# Side-chain changes in a minibinder against a mycobacterial GIY-YIG nuclease family protein

The starting design was a 93-residue minibinder that laid its first strand alongside a strand of its target, a GIY-YIG nuclease family protein from Mycobacteriaceae, and rested its first helix on a neighbouring loop. All structures and binding effects described here were computed, not measured.

Target sequence: MFSSNLTQFSVDPAHNWIAMVRRKQVYKITYPNGKIYVGMDLTGTLLYLGSPSAWQQIAEDLGLDAHRFELTLRKEILWESETATDAEVRAREAKFIHETRANDPAIGYNKMPRYRET

Starting binder sequence: QRRRERLERVLRKLEEAERRAREAEAAAGSSSKLRFEFHFENDNDGERIEVSLRIYREEGDGDGRSLVSELHIDMDSPEFLEFLRLLRERRAQ

Predicted complex (target, then binder):
């Protein structure tokens, strides 16, 4: 039984062999204030920086000004696999969000899973 | 049209930088890790954005790192937004 669940893409990843073997990834972005964002990339694009819904909050925290700003981001790959399913990558992403506490507003910018104060 | 062609050339350079980084990682073995630094800075009039990418290979647990690839790009604000959009599109390839 095969399910083609390409939530981020319309292309079956198995058909990308011509370009290169694709590695699905969980990555961490570190911002200048030390806060983090953990995301997943189902295509293995090393230069992908995610699409954080918290962009406005990030800009406010860092004091970014449209007239003058300077921003340095660091990215590292926490885990990658040539054989994992999308569901396994999501499970790995959730594991790293928990371990790094990236969904705690004091530590990171992840909105899911929702952080609980109690 | 011409802005899109310029950005496509930039994206090809980024893809080549990624390829070089993967080759360097494979040559160094499983103890090697890639680290990426992205720097964004506008000029004083706020019309241009300088974008830099540096890719490092880090060996062992902090025994140093070496620069594998570096790319510097100058773009205006509409180009920067389009650049971000094109990065998303290339993920779908």
């Amino acid at each position: 039984m095969f399910s083609s669940n390409l939530t981020q893409f319309s292309v079956d990843p198995a058909h990308n062999w011509i370009a290169m073997v694709r590695r699905k990834q969980v990555y961490k972005i570190t911002y200048p204030n030390g806060k983090i964002y953990v995301g997943m990339d189902l295509t293995g694009t090393l230069l992908y920086l995610g699409s954080p819904s918290a962009w406005q909050q990030i800009a406010e925290d860092l004091g970014l000004d449209a007239h003058r700003f300077e921003l340095t981001l660091r990215k590292e790959i926490l885990w990658e696999s040539e054989t994992a399913t999308d569901a396994e990558v999501r499970a790995r992403e959730a594991k790293f969000i928990h371990e790094t506490r990236a969904n705690d507003p004091a530590i990171g910018y992840n909105k899911m899973p929702r952080y609980r104060e109690t | 049209q011409r802005r899109r062609e310029r950005l496509e050339r930039v994206l090809r350079k980024l893809e080549e930088a990624e390829r070089r980084a993967r080759e360097a990682e494979a040559a160094a073995g499983s103890s090697s890790k890639l680290r990426f630094e992205f720097h964004f800075e506008n000029d004083n009039d706020g019309e241009r954005i300088e974008v830099s990418l540096r890719i490092y290979r880090e060996e062992g647990d902090g025994d140093g790192r070496s620069l594998v690839s570096e790319l510097h790009i100058d773009m205006d604000s509409p180009e920067f937004l389009e650049f971000l959009r094109l990065l998303r599109e290339r993920r779908a390839q």

Binder residues Phe36, Phe38, Phe40 and Asn42 made backbone hydrogen bonds with target Lys75, Leu73, Leu71 and Phe69, respectively. From the helix, Leu14, Glu18 and Arg22 reached the target loop bearing Leu46 and Leu47. Each step changed the best binder so far, called the parent, and was compared with it.

## Step 1. Position 38

Lysine in place of Phe38 was predicted to be strongly deleterious. The phenylalanine had lain against target Leu47 and Leu49 while its backbone paired with Leu73. The variant could not be placed reliably on the target, probably because a charged side chain suited this hydrophobic patch poorly.

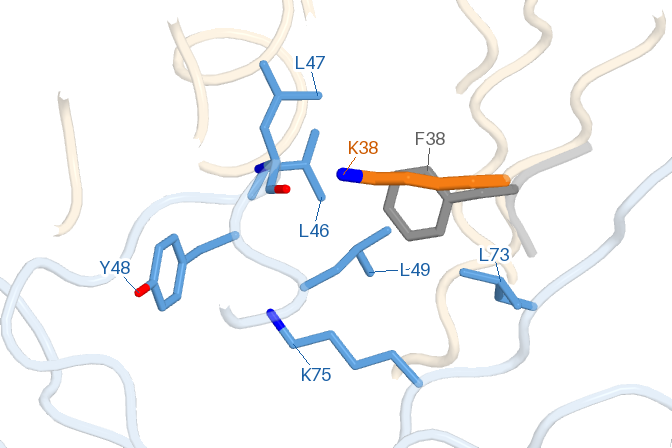
Lysine (orange) in place of Phe38 (gray), with target Leu47, Leu49 and Leu73 among the residues in blue. Each close-up shows one of several predicted models, with close polar atoms joined by dashes; the text goes by what most predictions agree on, which may be fewer bonds.

## Step 2. Position 41

Methionine in place of Glu41 left computed binding about level. Both side chains touched target Glu70. Removing the close pairing of negative charges brought no evident benefit, even with a new hydrogen bond from binder His39 to Glu70, and the parent was kept.

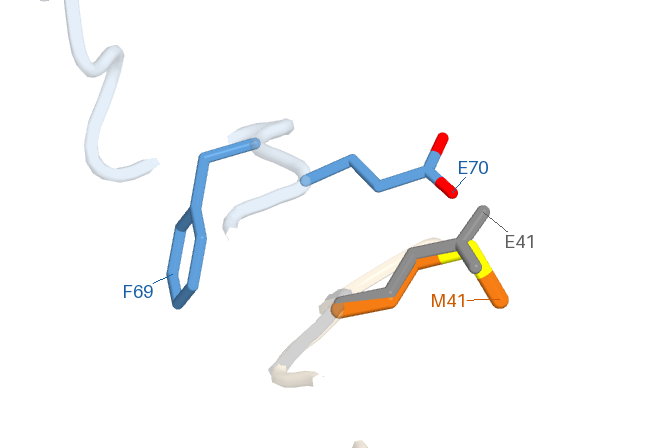
Methionine in place of Glu41, beside target Phe69 and Glu70.

## Step 3. Positions 35 and 36

Lysine in place of Arg35, with leucine in place of Phe36, was predicted to be neutral. Lysine preserved the salt bridge to target Glu76. Leucine lost the ring's packing against target Lys75 and Ile77 but kept the Leu46 contact and the strand pairing, which may have sufficed. Neither change was retained.

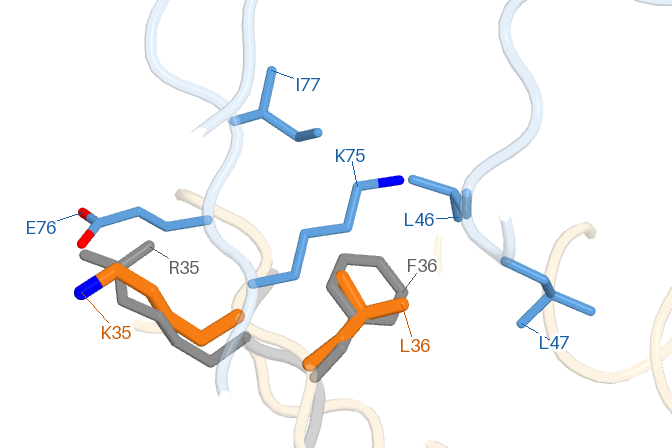
Lysine in place of Arg35 and leucine in place of Phe36, with target Leu46, Lys75, Glu76 and Ile77.

## Step 4. Position 22

Glutamine in place of Arg22 was predicted to weaken binding. From the first helix, arginine had leaned on target Leu46 and formed a salt bridge with Glu80, despite the nearby positive charge of target Arg23. Glutamine held no lasting contact and the binder shifted, suggesting that the long, charged side chain helped anchor the helix.

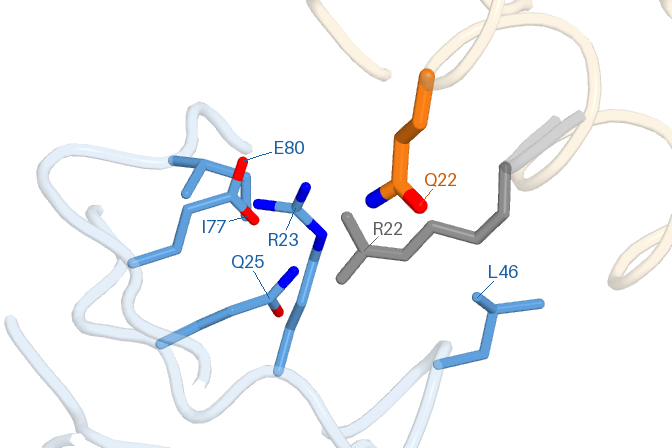
Glutamine in place of Arg22, with target Arg23, Leu46 and Glu80.

## Step 5. Position 34

With phenylalanine in place of Leu34, the design ranked worse. This first-strand residue only grazed the target, at Leu46 and Glu76 before and at Lys75 through Ile77 afterwards. Binder Arg35 came close to the similarly charged target Arg74, and binder Arg91 left target Thr45, so the cost may have been indirect.

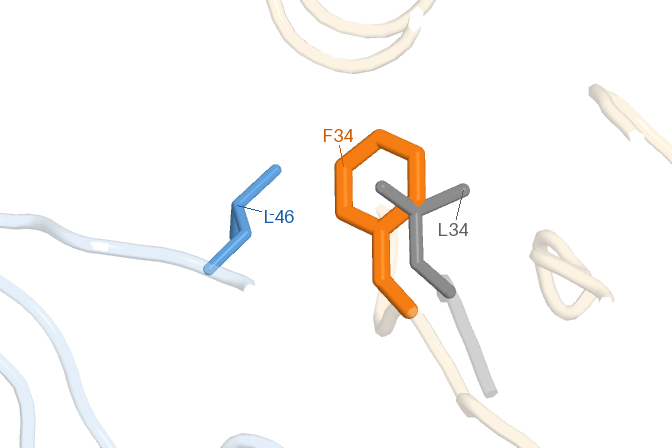
Phenylalanine in place of Leu34, near target Leu46.

## Step 6. Positions 36 and 41

Valine in place of Phe36 and phenylalanine in place of Glu41 together ranked about level with the parent. Valine kept the strand pairing and target Leu46 but no longer packed against Lys75 or Ile77, while the new ring lay on target Glu70. The binder shifted, and its Glu25 gained a salt bridge to target Arg23, perhaps offsetting the losses. The parent stood.

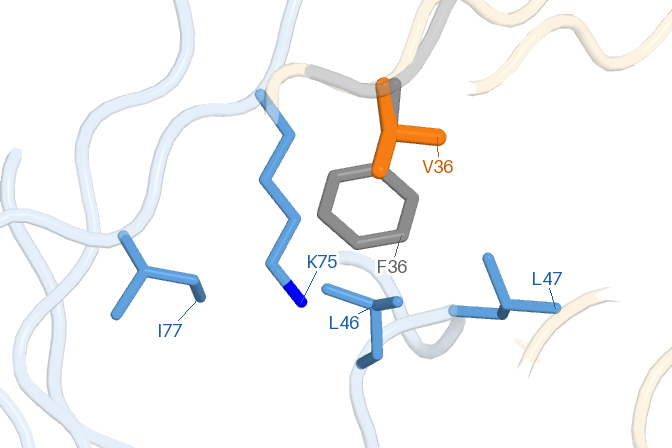
Valine in place of Phe36, with target Leu46, Lys75 and Ile77.

## Step 7. Positions 42 and 49

Computed binding hardly moved with tyrosine in place of Asn42 and valine in place of Ile49. Tyrosine stayed paired with target Phe69 but lost asparagine's side-chain hydrogen bonds to the target backbone. The shorter valine, on the second strand, lost steady contact with Phe69. New contacts between binder Asn44 and target His67 may have compensated; the pair was not kept.

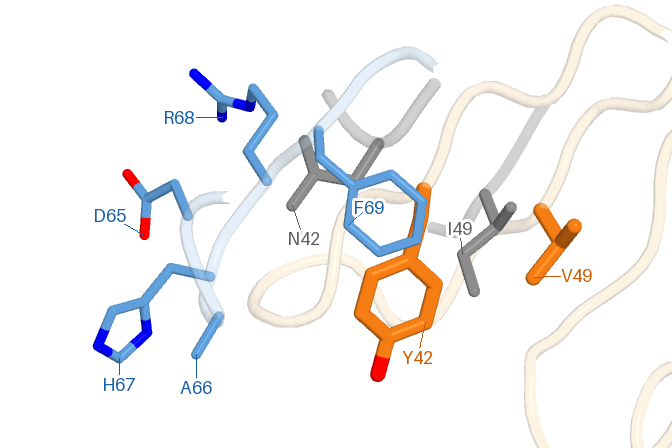
Tyrosine in place of Asn42 and valine in place of Ile49, with target His67, Arg68 and Phe69.

## Step 8. Position 91

Tyrosine in place of Arg91 was predicted to be neutral and was set aside. This tail residue stayed on target Thr45 and traded Tyr48 for Thr43, apparently an even exchange.

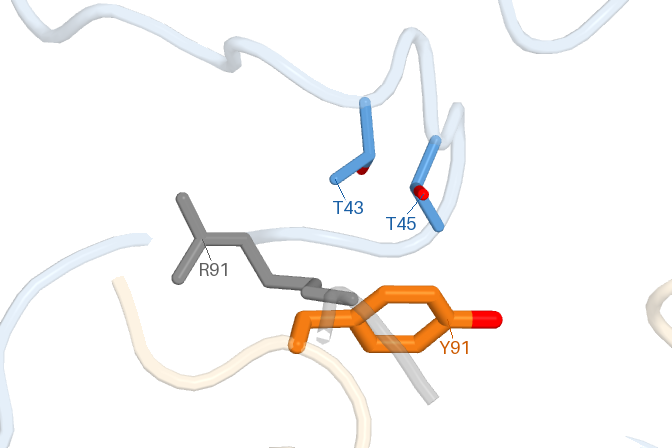
Tyrosine in place of Arg91 near target Thr43 and Thr45, with the parent overlaid on the new pose.

## Step 9. Position 42

Serine in place of Asn42 outperformed the parent in silico and was carried forward. At the end of the first strand, serine retained the packing and hydrogen bonds with target Phe69 but gave up contacts with Ala66, His67 and Arg68. A compact polar side chain may have fitted more easily, although the contacts alone did not explain the gain.

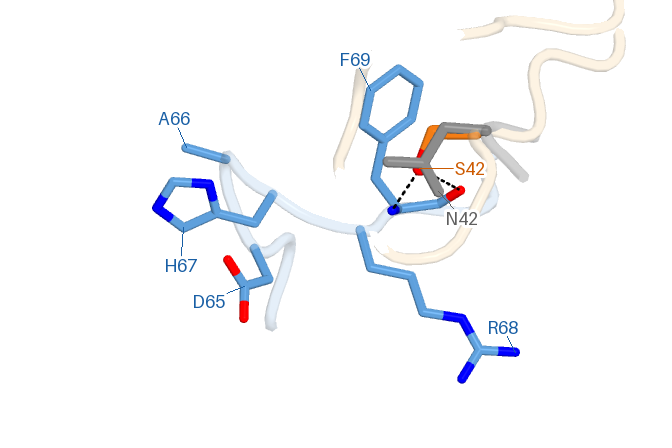
Serine in place of Asn42, with target Ala66, His67, Arg68 and Phe69.

## Step 10. Position 43

Serine in place of Asp43 ranked about the same as the new parent and was dropped. The loop aspartate had only brushed target His67 and Arg68, and serine made no persistent contact, so there was probably little to lose.

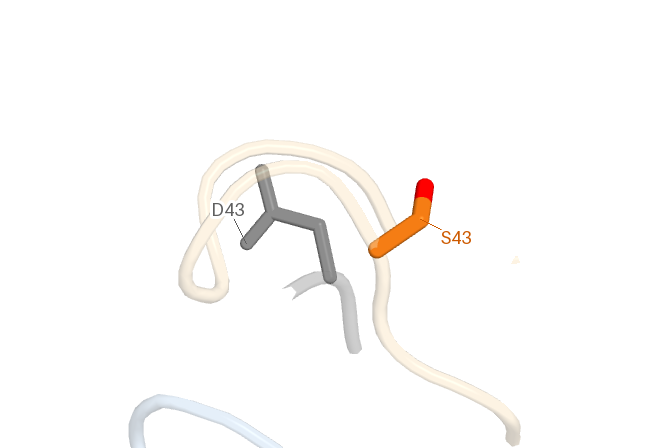
Serine in place of Asp43, with no target residue near enough to show.

## Step 11. Position 35

Lysine in place of Arg35, this time alone, left computed binding essentially unchanged. The packing and salt bridge with target Glu76 survived, suggesting that either positive side chain served. Arginine stayed.

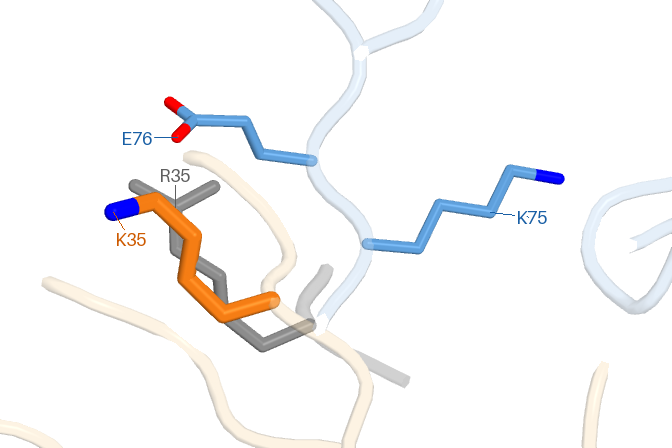
Lysine in place of Arg35, beside target Lys75 and Glu76.

## Step 12. Positions 18 and 37

Aspartate in place of Glu18, with phenylalanine in place of Glu37, underperformed in silico. The shorter aspartate still touched target Leu46 but lost the hydrogen bond to its backbone. Phenylalanine lay against target Arg74, as glutamate had, without a complementary charge. The binder shifted and its Arg22 came off Leu46; neither change could be blamed separately.

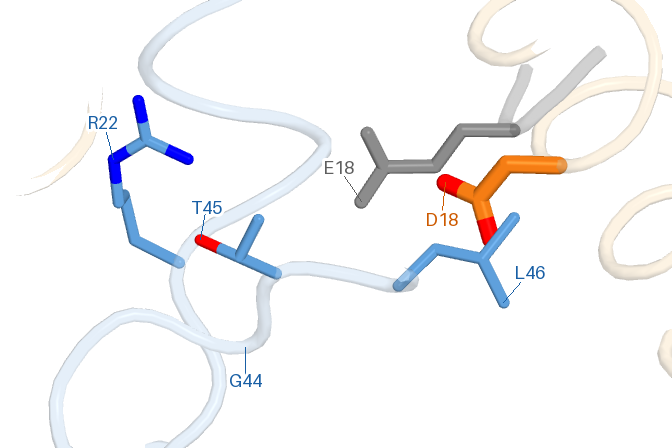
Aspartate in place of Glu18, near target Thr45 and Leu46.

## Step 13. Position 59

Aspartate in place of Glu59 was predicted to be neutral and was not adopted. Neither acid engaged the target steadily from this second-strand site. New contacts from the binder's second helix to target Tyr48, Leu49 and Phe69 brought no clear advantage.

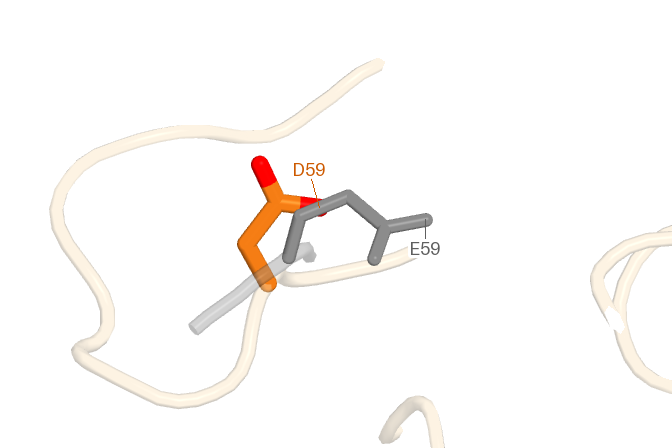
Aspartate in place of Glu59, with the parent overlaid on the new pose and no target residue in range.

## Step 14. Positions 18 and 91

Isoleucine in place of Glu18 and glutamine in place of Arg91 made little difference to computed binding. They kept the packing against target Leu46 and Tyr48, respectively, but each lost a hydrogen bond. Added packing on target Leu47 by binder Glu15 and Leu87 may have balanced this. The parent was unchanged.

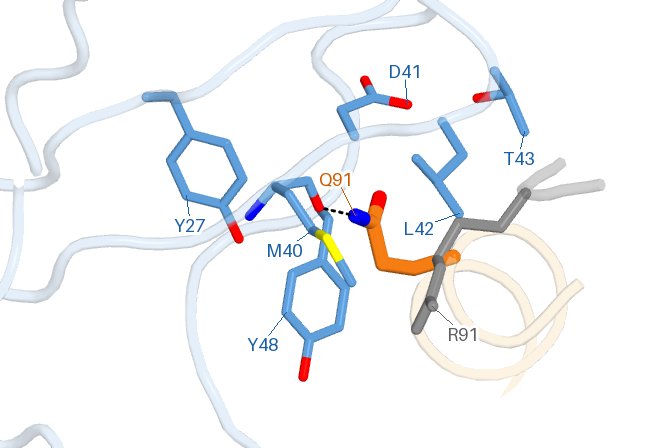
Glutamine in place of Arg91, with target Asp41, Thr43 and Tyr48.

## Step 15. Positions 89 and 90

With glutamine in place of Glu89 and proline in place of Arg90, computed binding went up, and both joined Ser42 in the parent. Glu89 had made no stable contact, and Arg90 had only skimmed target Thr45. Proline now settled against target Thr43 and Tyr48, while glutamine lightly touched Tyr48. The rigid proline ring may have steadied the tail, but the two changes were not tested apart.

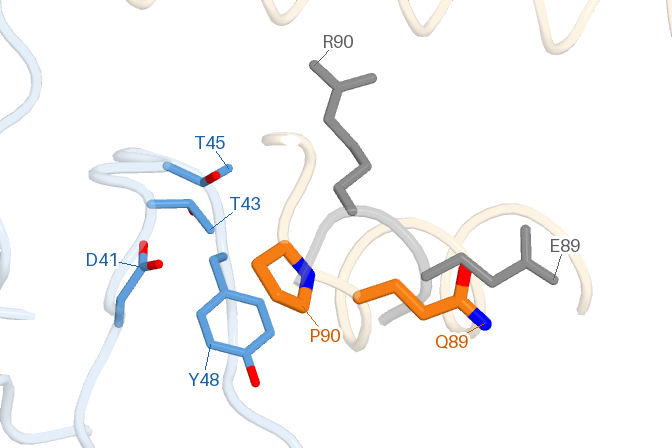
Glutamine in place of Glu89 and proline in place of Arg90 near target Thr43, Thr45 and Tyr48, with the parent overlaid on the new pose.

## Step 16. Position 14

Methionine in place of Leu14 was predicted to strengthen binding and was retained. Both residues met target Leu47 from the first helix, where the longer, more flexible methionine may have fitted better. Elsewhere, binder Phe40 and Phe80 gained contact with target Phe69 and Leu64, respectively, while binder Phe38 lost its packing against target Leu73.

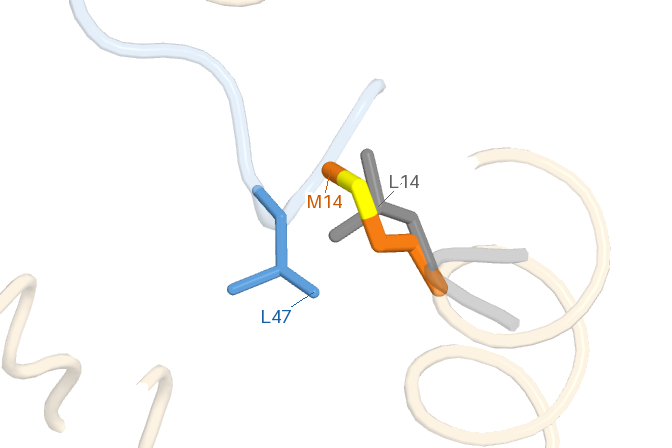
Methionine in place of Leu14 beside target Leu47, with the parent overlaid on the new pose.

## Step 17. Positions 33 and 37

Arginine in place of Lys33, with aspartate in place of Glu37, sent computed binding down. Position 33 had no regular target partner either way. Aspartate kept the salt bridge that Glu37 made with target Arg74 in this parent, but no longer reached Thr72. Binder Arg35 also lost its salt bridge to target Glu76 and approached Arg74, a potentially repulsive arrangement.

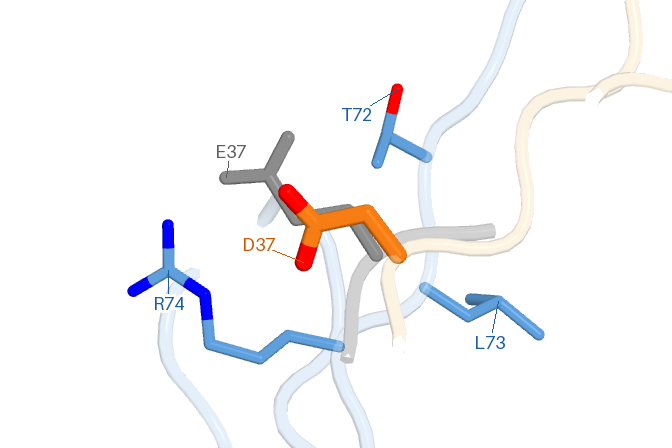
Aspartate in place of Glu37, with target Thr72, Leu73 and Arg74.

## Step 18. Position 33

On its own, arginine in place of Lys33 was predicted to be neutral and was not kept. Neither side chain held a contact with the target. This pointed to the shortened acid at position 37 as the likelier cause of the preceding loss.

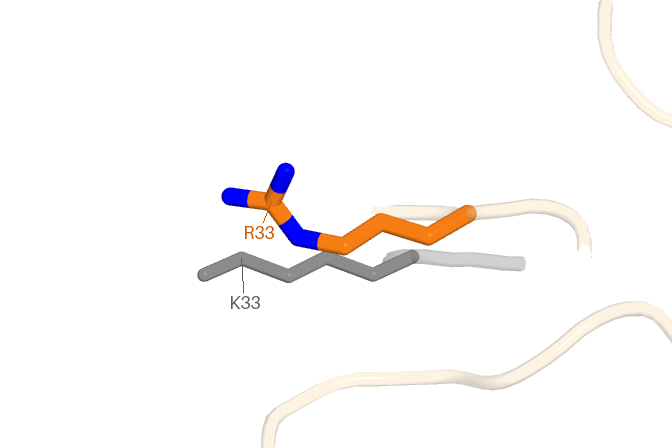
Arginine in place of Lys33, with no target residue close enough to appear.

## The final design and what the predictions favored

The best design carried Met14, Ser42, Gln89 and Pro90. It ranked far better than the start, and its interface was predicted with confidence.

Final binder sequence: QRRRERLERVLRKMEEAERRAREAEAAAGSSSKLRFEFHFESDNDGERIEVSLRIYREEGDGDGRSLVSELHIDMDSPEFLEFLRLLRQPRAQ

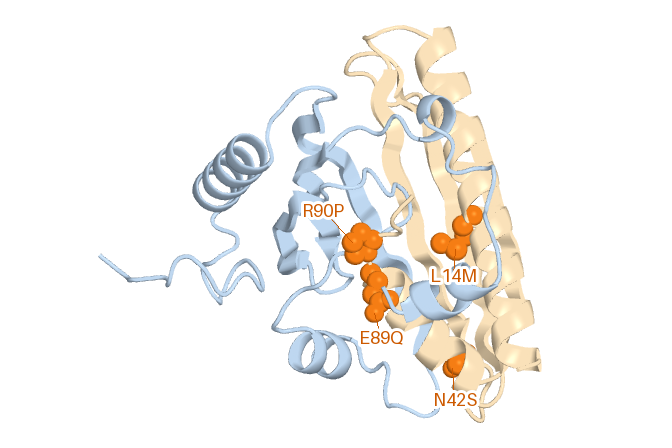
The final complex, with the target pale blue, the binder pale orange and side chains that differ from the start as orange spheres.

The predictions favored a binder strand paired with target Phe69 through Lys75, together with hydrophobic cover for target Leu46, Leu47 and Leu49. Binder Phe38 appeared central to that cover, and methionine was preferred to leucine at position 14. Position 36 accepted smaller hydrophobic residues in paired changes, while Phe40, never varied, lay on target Phe69 and Leu71. Small, polar serine did best of the residues tried at position 42, and the Gln89–Pro90 pair suited the tail near target Thr43 and Tyr48.

Around this core, the models favored long, charged side chains: arginine at binder position 22 for target Glu80, arginine or lysine at 35 for Glu76, and probably glutamate at 37 for Arg74. They argued against lysine on the leucine patch at position 38, glutamine at 22, a bulky ring at 34 and, less certainly, shorter acids at 18 and 37.